# Mutating an antibody Fv against a Strongyloidea WD domain, G-beta repeat protein

The target is a WD domain, G-beta repeat protein from Strongyloidea: MSQMFSDVFGEVLCAKASPFESSIILVGFSSGCLALYRLGQLNPATVLTPPSSSRKPVSSVEWSPISQSIMYSLHGYSRLLVWDLSMGRTPLAVNDLSQQIPARVVNTCIWLQKSENPSRSGIAYLALGLSSGKVEVHALETARAKKEGNLLSTLKALDE

The starting Fv, with each chain numbered sequentially: VH: EVQLVESGGGLVQPGGSLRLSCAASGFKKKLGFMHWVRQAPGKGLEWVASINAKLGTSYYADSVKGRFTISADTSKNTAYLQMNSLRAEDTAVYYCARLRRSRTQPPIFAYWGQGTLVTVSS VL: DIQMTQSPSSLSASVGDRVTITCRASQSIDYDLAWYQQKPGKAPKLLIYSAENLESGVPSRFSGSRSGTDFTLTISSLQPEDFATYYCQQILIIRRTFGEGTKVEIK

Predicted structure:
């Protein structure tokens, strides 16, 4: 099965399926836009347009391994945007990493480090691959939502 | 005529608790996103907390994290702010606010209540 | 994380004066800034959204502008009802921060 993504946003540069709902794919474009697609559907379920200063090629996207509605996108090798779909299409954060990191961020990797005690929450980590050849690992805060809805219901609420 | 009405303010000792309510009426849509903004006497405006009433997702200012809890009851069209471990610096008029939604513009605080005064004093 | 530095903290002006209030963001916020007016004992009132757009019912003597991370609210000819405190607010991200306010007083 092949999936066509809309070319009005430029070239597809990256895509990752949700670890919580595998039929949902987050796609990053050369225009700086992001789109969420359901497998088998031509049109996106929603589109995220970054602020003008971050409308640069999206070289990497990540899903939070803990919170179904939280995503990360890397724009122009230096801007890391954080999104929470449960709070709308407004970014949760816009981080200009060039202020702290003297190298370009060329890719990312996200994972959950589980606690050895299964009754405790794990810590999500984001690794930043740098053009200098170094890797920076950052601990991410757990989402503060008291209630987690599923990703499909969150996307439906966003359209309403 | 849209209206937001806060209640529950009053005098409380440091370390005490209060629960504020914000009743919404006249809006076409039921309670969606609701927000609390406070203003200490003679000081400026400070965003405190926001909630998506439908999904329960909430965010807090660093100054109140761990002490305040925002919640909502959509059946009563009402948002709440539970304030625990109150400090003197929490003394303020607390406003609830609601965003005006737009397809083309970022949401903005277009609707405000009258405010309710919380005084934290021994 | 986004700091809004507003200046001056207060100013004195006469009716008819041109008044300018500035607000600087600690990072680029595009046009995602709102201006509010607040009179004593009242809730804030939205004046300008998206940096430059007048809210419905706001007099045309109010205007907003942007140059990079610097934003300006201008009152072209101050009226008696304009003596108030003015706040900017970034609306770029969910954690919406306000400037510290500018009190406009009678000279």
């Amino acid at each position: 099965m092949s999936q066509m993504f809309s070319d009005v946003f430029g070239e597809v540069l990256c895509a990752k399926a949700s670890p919580f709902e595998s039929s949902i794919i987050l796609v990053g474009f050369s225009s700086g836009c992001l789109a969420l697609y359901r497998l088998g559907q031509l049109n996106p379920a929603t589109v995220l347009t970054p602020p003008s200063s971050s409308r640069k090629p999206v070289s990497s996207v990540e899903w939070s391994p803990i919170s179904q509605s939280i995503m990360y996108s890397l724009h122009g090798y230096s801007r890391l945007l954080v999104w929470d779909l449960s709070m709308g299409r407004t970014p949760l954060a816009v981080n200009d990493l060039s202020q702290q990191i003297p190298a370009r961020v060329v890719n990312t990797c996200i994972w959950l480090q589980k606690s050895e005690n299964p009754s405790r929450s794990g810590i999500a980590y984001l690794a930043l691959g740098l053009s200098s050849g170094k890797v920076e690992v950052h601990a991410l805060e757990t989402a503060r939502a008291k209630k987690e809805g599923n990703l499909l219901s969150t996307l439906k609420a966003l359209d309403e | 005529e849209v209206q937001l009405v806060e209640s529950g303010g009053g005098l409380v000792q440091p370390g005490g608790s209060l629960r504020l309510s914000c009743a919404a009426s006249g809006f076409k849509k039921k309670l969606g996103f609701m927000h609390w903004v406070r203003q200490a006497p003679g000081k400026g405006l400070e965003w405190v907390a926001s909630i998506n009433a439908k999904l329960g997702t909430s965010y807090y200012a660093d100054s109140v994290k761990g002490r305040f809890t925002i919640s909502a009851d959509t059946s009563k069209n009402t948002a709440y702010l539970q304030m625990n471990s109150l400090r003197a610096e929490d003394t303020a008029v607390y406003y609830c606010a609601r965003l005006r939604r737009s397809r083309t513009q970022p949401p903005i605080f277009a609707y405000w209540g009258q405010g309710t005064l919380v005084t934290v004093s021994s | 994380d986004i700091q809004m530095t507003q200046s001056p903290s207060s100013l004195s002006a006469s009716v008819g004066d041109r008044v300018t209030i500035t607000c600087r963001a600690s990072q680029s916020i595009d046009y995602d800034l709102a201006w509010y007016q607040q009179k004593p004992g009242k809730a804030p009132k939205l004046l300008i959204y998206s940096a430059e757009n007048l809210e419905s019912g706001v007099p045309s003597r109010f205007s907003g502008s942007r140059s990079g991370t610097d934003f300006t609210l201008t009152i072209s000819s101050l009226q008696p009802e304009d003596f108030a405190t003015y706040y900017c607010q970034q609306i770029l991200i969910i954690r919406r921060t306000f400037g510290e306010g500018t009190k406009v007083e009678i000279k």

All structures and binding effects here are computed, and none has been checked by experiment.

## Light I91->L/I93->V/I94->Y

In the starting template, light I91 grazes target T90, light I93 lies against target P91, L92 and A93, and light I94 meets target M87, T90 and L92. This candidate comes out behind in the prediction. Light V93 trades target P91 for V94, while light Y94 keeps a backbone hydrogen bond to target P91 but loses T90 and L92. Tyrosine may fit poorly, though no mutation is isolated.

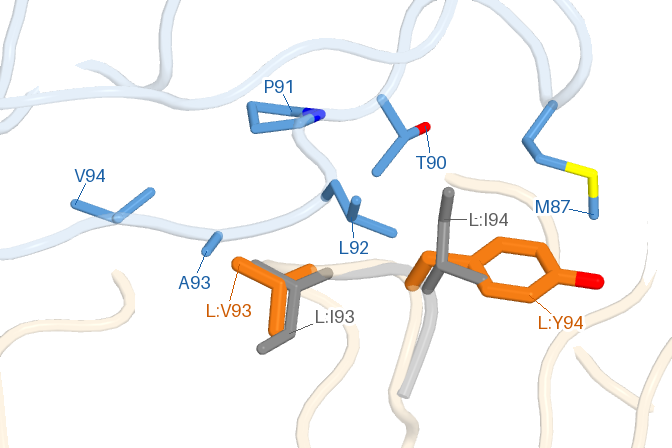
Light I93->V/I94->Y near target M87 and T90 through V94, with old side chains gray, new ones orange and target residues blue. Dashes in these pictures mark polar contacts in a single prediction; the text follows the consensus of the predictions, so the two can differ.

## Light I93->W

Light I93 rests on target P91, L92 and A93. Tryptophan is expected to reduce affinity sharply. No reliable bound structure emerges, perhaps because the indole is too large for this spot.

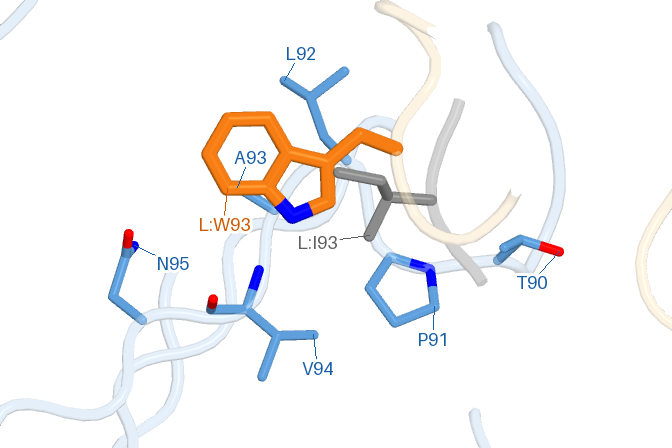
Light I93->W beside target T90 through N95.

## Light L92->I

Light L92 contacts target P51 and V94. The candidate comes out ahead in the prediction and becomes the template. Light I92 keeps only target P51, but light Q27 gains a hydrogen bond to the target V94 backbone, and light I94 adds packing against target P91. Branching nearer the backbone may help the neighboring residues settle.

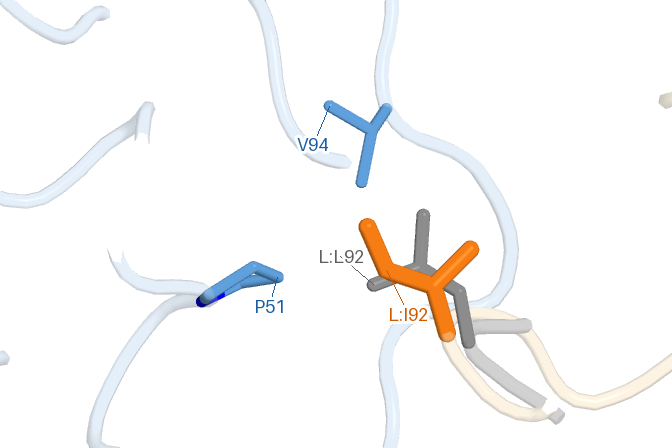
Light L92->I with target P51 and V94.

## Heavy Y59->G, light I91->F/I92->T

Heavy Y59 hydrogen-bonds to target D84 and covers M87 and L92. Light I91 skims target T90, and light I92 meets target P51. By the model, this candidate is far less likely to bind, and its placement is uncertain. Losing the tyrosine's ring and hydroxyl is a plausible but unproven cause.

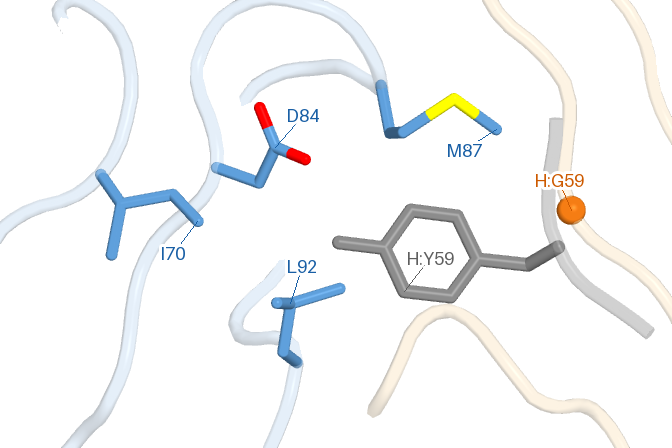
Heavy Y59->G with target I70, D84, M87 and L92.

## Heavy G32->K, light I91->F/I94->V

Heavy G32 has no stable contact, light I91 grazes target T90, and light I94 sits against target M87 and T90 through L92. Together the mutations are expected to enhance affinity, and all three enter the template.

Heavy K32 hydrogen-bonds to the target A157 backbone, and heavy R103 reaches target D159. Light F91 stays marginal, while light V94 keeps most of the old packing and the backbone bond. Light Q27 and D30 lose bonds to the backbones of target V94 and S53, respectively, and heavy L55 leaves target A157. Lysine's reach to the helix may help, but the credit belongs to the set.

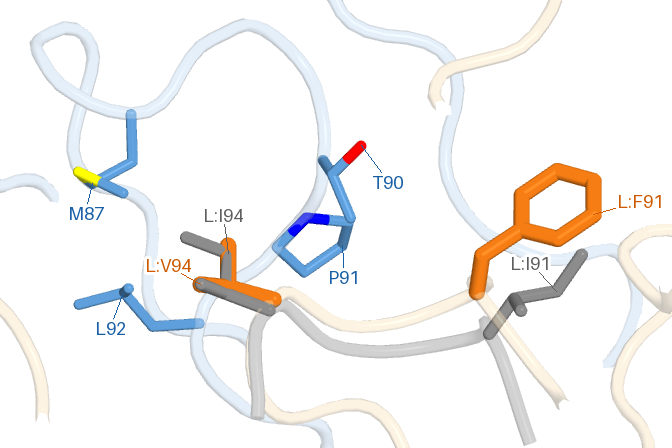
Light I91->F/I94->V with target M87, T90, P91 and L92.

## Heavy T57->L/P107->L, light S28->N

Heavy T57 hydrogen-bonds to target S86 and nestles against S86 and M87. Heavy P107 only brushes target T90, as light S28 does target S52 and S53. Predicted affinity falls steeply, with no convincing complex. Leucine cannot replace threonine's hydroxyl, which may be part of the cause.

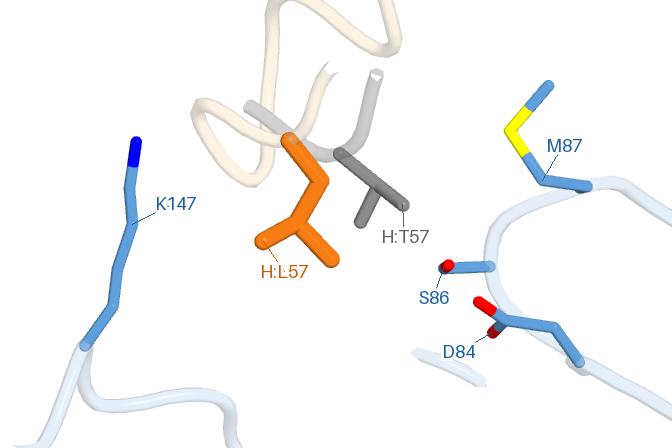
Heavy T57->L, overlaid on the template's pose, near target D84, S86 and M87.

## Light D30->G

Light D30 lies against target P51 and S52, hydrogen-bonding to the serine's side chain and backbone. The prediction is about level, so the template stays. Glycine only skims target S52 and S53, while light I92 picks up target V94. That packing may offset the lost bonds, or those bonds may add little in competition with water.

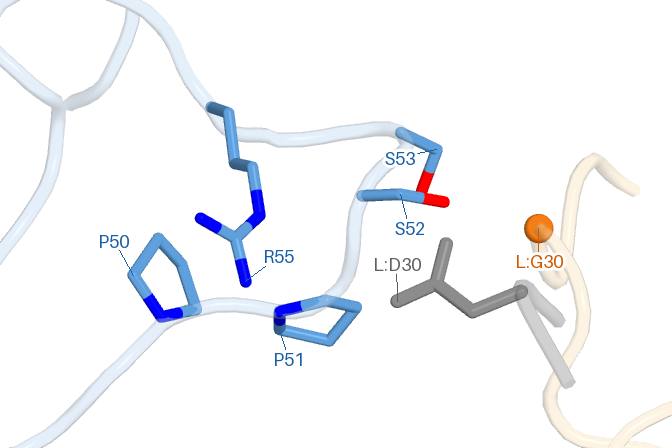
Light D30->G beside target P50 through S53 and R55.

## Light Y31->D

Light Y31 makes no lasting target contact. Expected affinity is essentially unchanged, and the template keeps tyrosine. Aspartate finds no partner either, which probably explains the tie, although heavy R103 loses target D159.

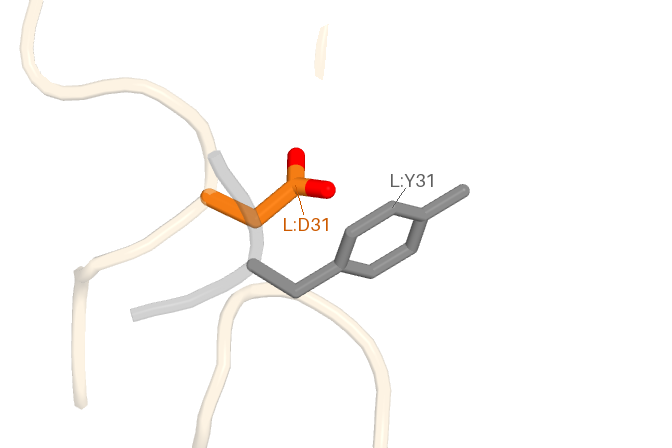
Light Y31->D, with no target residue close enough to draw.

## Light D30->I

The template's light D30 still engages target P51 and S52. With isoleucine, the candidate falls far behind in the prediction and cannot be placed reliably. Since glycine is tolerated, the likely problem is a bulky, branched hydrophobe beside this polar loop, more than the missing hydrogen bonds.

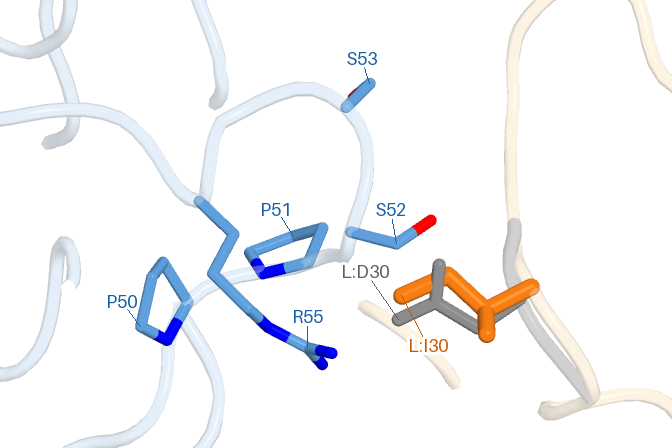
Light D30->I, overlaid on the template's pose, near target P51, S52 and S53.

## Heavy S50->V

Heavy S50 scarcely reaches target M87. Valine makes binding more likely, by the model, and joins the template. It packs against that methionine, while heavy R103 loses target D159. Replacing a small polar group with a compact hydrophobe probably gives target M87 a snugger nonpolar pocket.

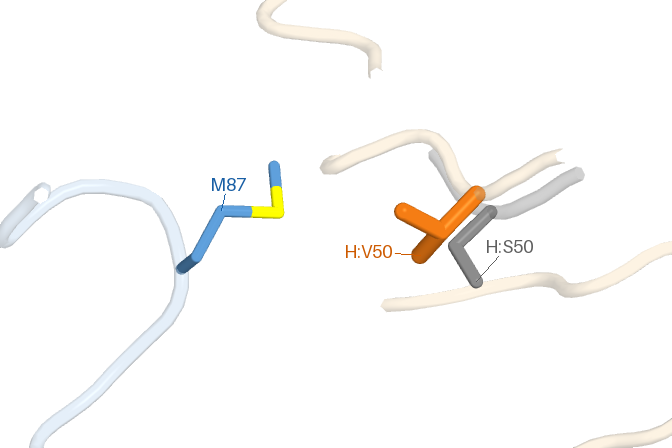
Heavy S50->V next to target M87.

## Heavy L55->T

Heavy L55 leans on target S86 and T154. The candidate roughly ties in the prediction and is not kept. Threonine retains only a glancing contact with target S86, suggesting that leucine's packing contributes little.

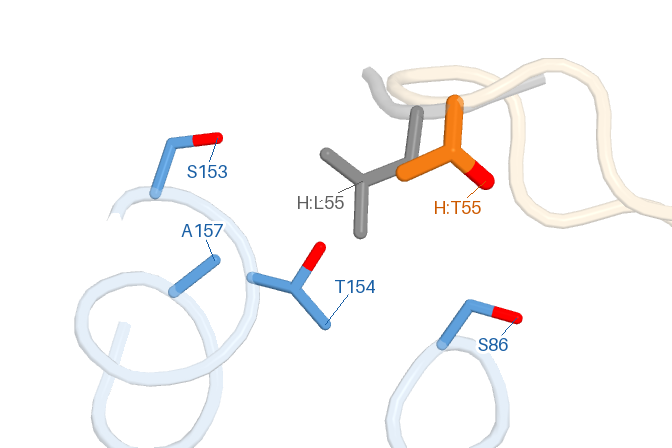
Heavy L55->T with target S86, S153, T154 and A157.

## Heavy R101->Y, light D30->N/V94->L

Heavy R101 grazes target E160, light D30 engages target P51 and S52, and light V94 contacts target M87, T90 and L92. These mutations are expected to reduce affinity greatly. Heavy Y101 remains peripheral, light N30 loses target P51 and the S52 backbone bond, and light L94 loses target T90. Leucine's shape may suit this loop less well, but its effect is not separated.

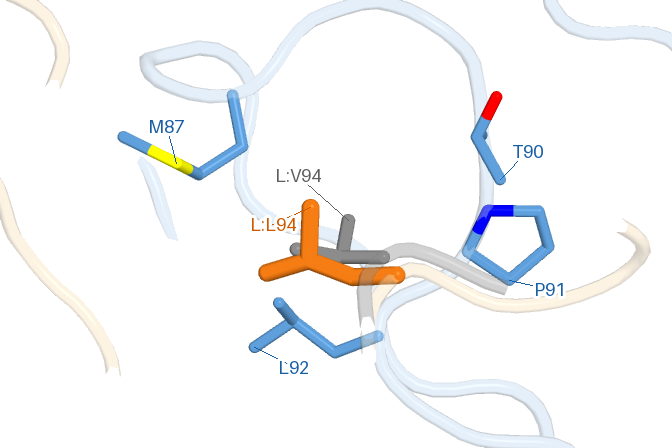
Light V94->L with target M87, T90, P91 and L92.

## Light D30->G with heavy V50 in place

Light D30 has the same contacts with target P51 and S52 in this template. Glycine again leaves predicted affinity about the same and is not adopted. As before, it brushes target S52 and S53 while light I92 gains target V94, supporting the idea that aspartate is dispensable.

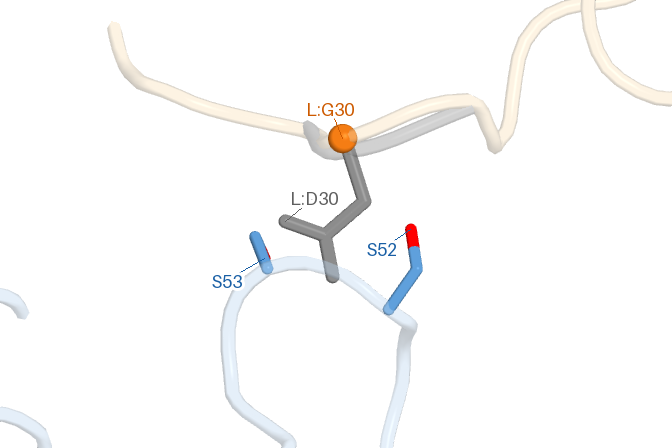
Light D30->G near target S52 and S53, with the template overlaid on the candidate's pose.

## Heavy N52->Y/K54->H/R101->N

Heavy N52 hydrogen-bonds to the target S86 backbone. Heavy K54 forms a salt bridge with target E160, which heavy R101 just reaches. The model makes this candidate much less likely to bind.

Heavy Y52 packs against target S86 and M87 without the hydrogen bond, heavy F33 loses target S86, and heavy H54 and N101 have no stable contacts. New bonds from light Q27 and D30 to target V94 and S53 do not compensate. Removing two positive charges near a glutamate may add to the cost of the lost backbone bond.

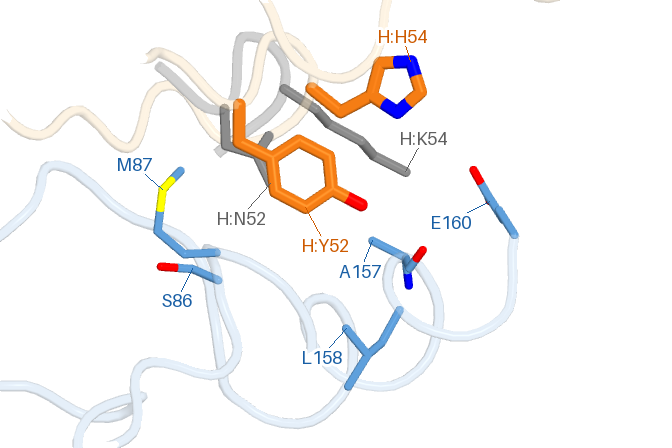
Heavy N52->Y/K54->H with target S86, M87, A157, L158 and E160.

## Heavy F33->H, light D30->A/V94->L

Heavy F33 covers target S86 and M87, light D30 bonds to target S52, and light V94 meets target M87, T90 and L92. The prediction puts this candidate far behind.

Heavy H33 keeps target M87 and bonds to the S86 backbone, light A30 merely brushes target S52, and light L94 again loses target T90. Heavy K32, K54 and L55 lose their links to target A157, E160 and S86, respectively, while heavy K65 gains a salt bridge to target E141. This suggests a shifted heavy chain, with no single mutation clearly responsible.

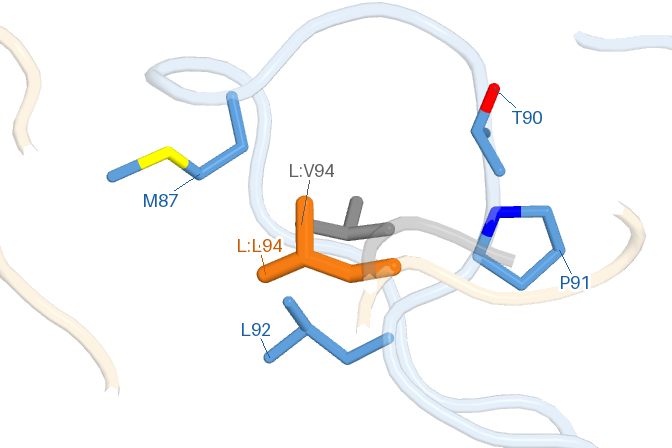
Light V94->L beside target M87 and T90 through L92.

## Heavy I51->P/L55->V, light I92->S

Heavy I51 skims target M87, heavy L55 contacts target S86 and T154, and light I92 rests on target P51. A large loss of affinity is expected. Heavy V55 moves to target E148, and light S92 makes only faint contacts. Heavy N52 gains contacts with target S86 and M87, but heavy K54 loses its salt bridge and heavy T57 loses target S86. Proline may distort CDR-H2.

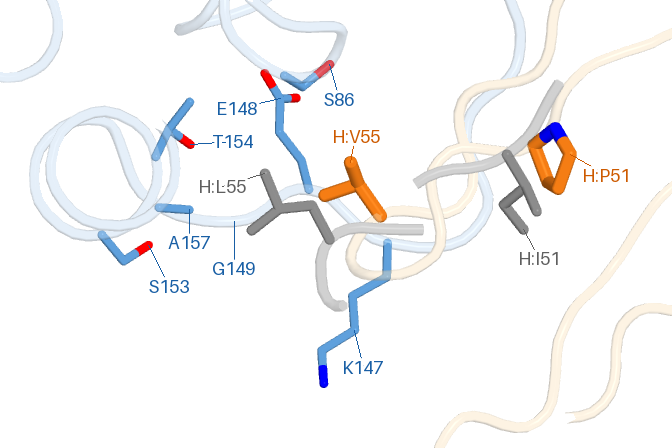
Heavy I51->P/L55->V near target S86, E148 and T154.

## The final design and what the target wants

The best design carries heavy G32->K/S50->V and light I91->F/L92->I/I94->V. It comes out far ahead of the start in the prediction, with a confidently modeled interface.

Its sequence: VH: EVQLVESGGGLVQPGGSLRLSCAASGFKKKLKFMHWVRQAPGKGLEWVAVINAKLGTSYYADSVKGRFTISADTSKNTAYLQMNSLRAEDTAVYYCARLRRSRTQPPIFAYWGQGTLVTVSS VL: DIQMTQSPSSLSASVGDRVTITCRASQSIDYDLAWYQQKPGKAPKLLIYSAENLESGVPSRFSGSRSGTDFTLTISSLQPEDFATYYCQQFIIVRRTFGEGTKVEIK

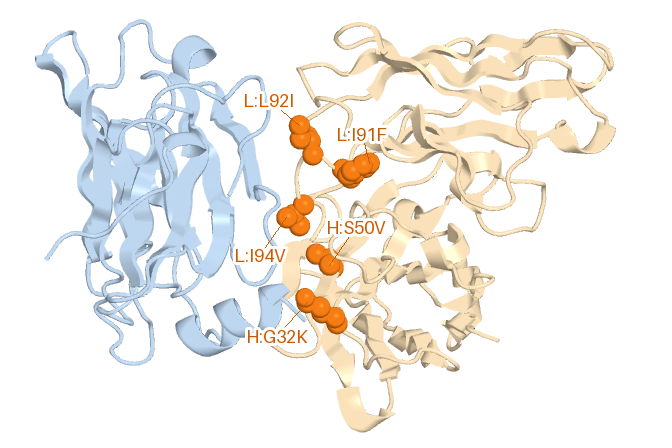
The final complex, with the target pale blue, the binder pale orange and the mutated side chains as orange spheres.

The predictions favor a nonpolar enclosure for target M87, built largely from aromatic heavy F33 and Y59 and compact heavy V50 and light V94. Polar contacts flank it: heavy N52 and T57 bond to target S86, and heavy Y59 to target D84. Lysines at heavy 32 and 54 reach target A157 and E160.

On the light chain, they favor beta-branched hydrophobes at 92 through 94, against target P51 and T90 through A93, with a backbone bond to target P91. Light 30 tolerates glycine, light 31 aspartate and heavy 55 threonine.

The clearest things to avoid are tryptophan at light 93 and isoleucine at light 30. With less certainty, because these come in combinations, the predictions also disfavor leucine or tyrosine at light 94, proline at heavy 51, and removing the polar contacts of CDR-H2.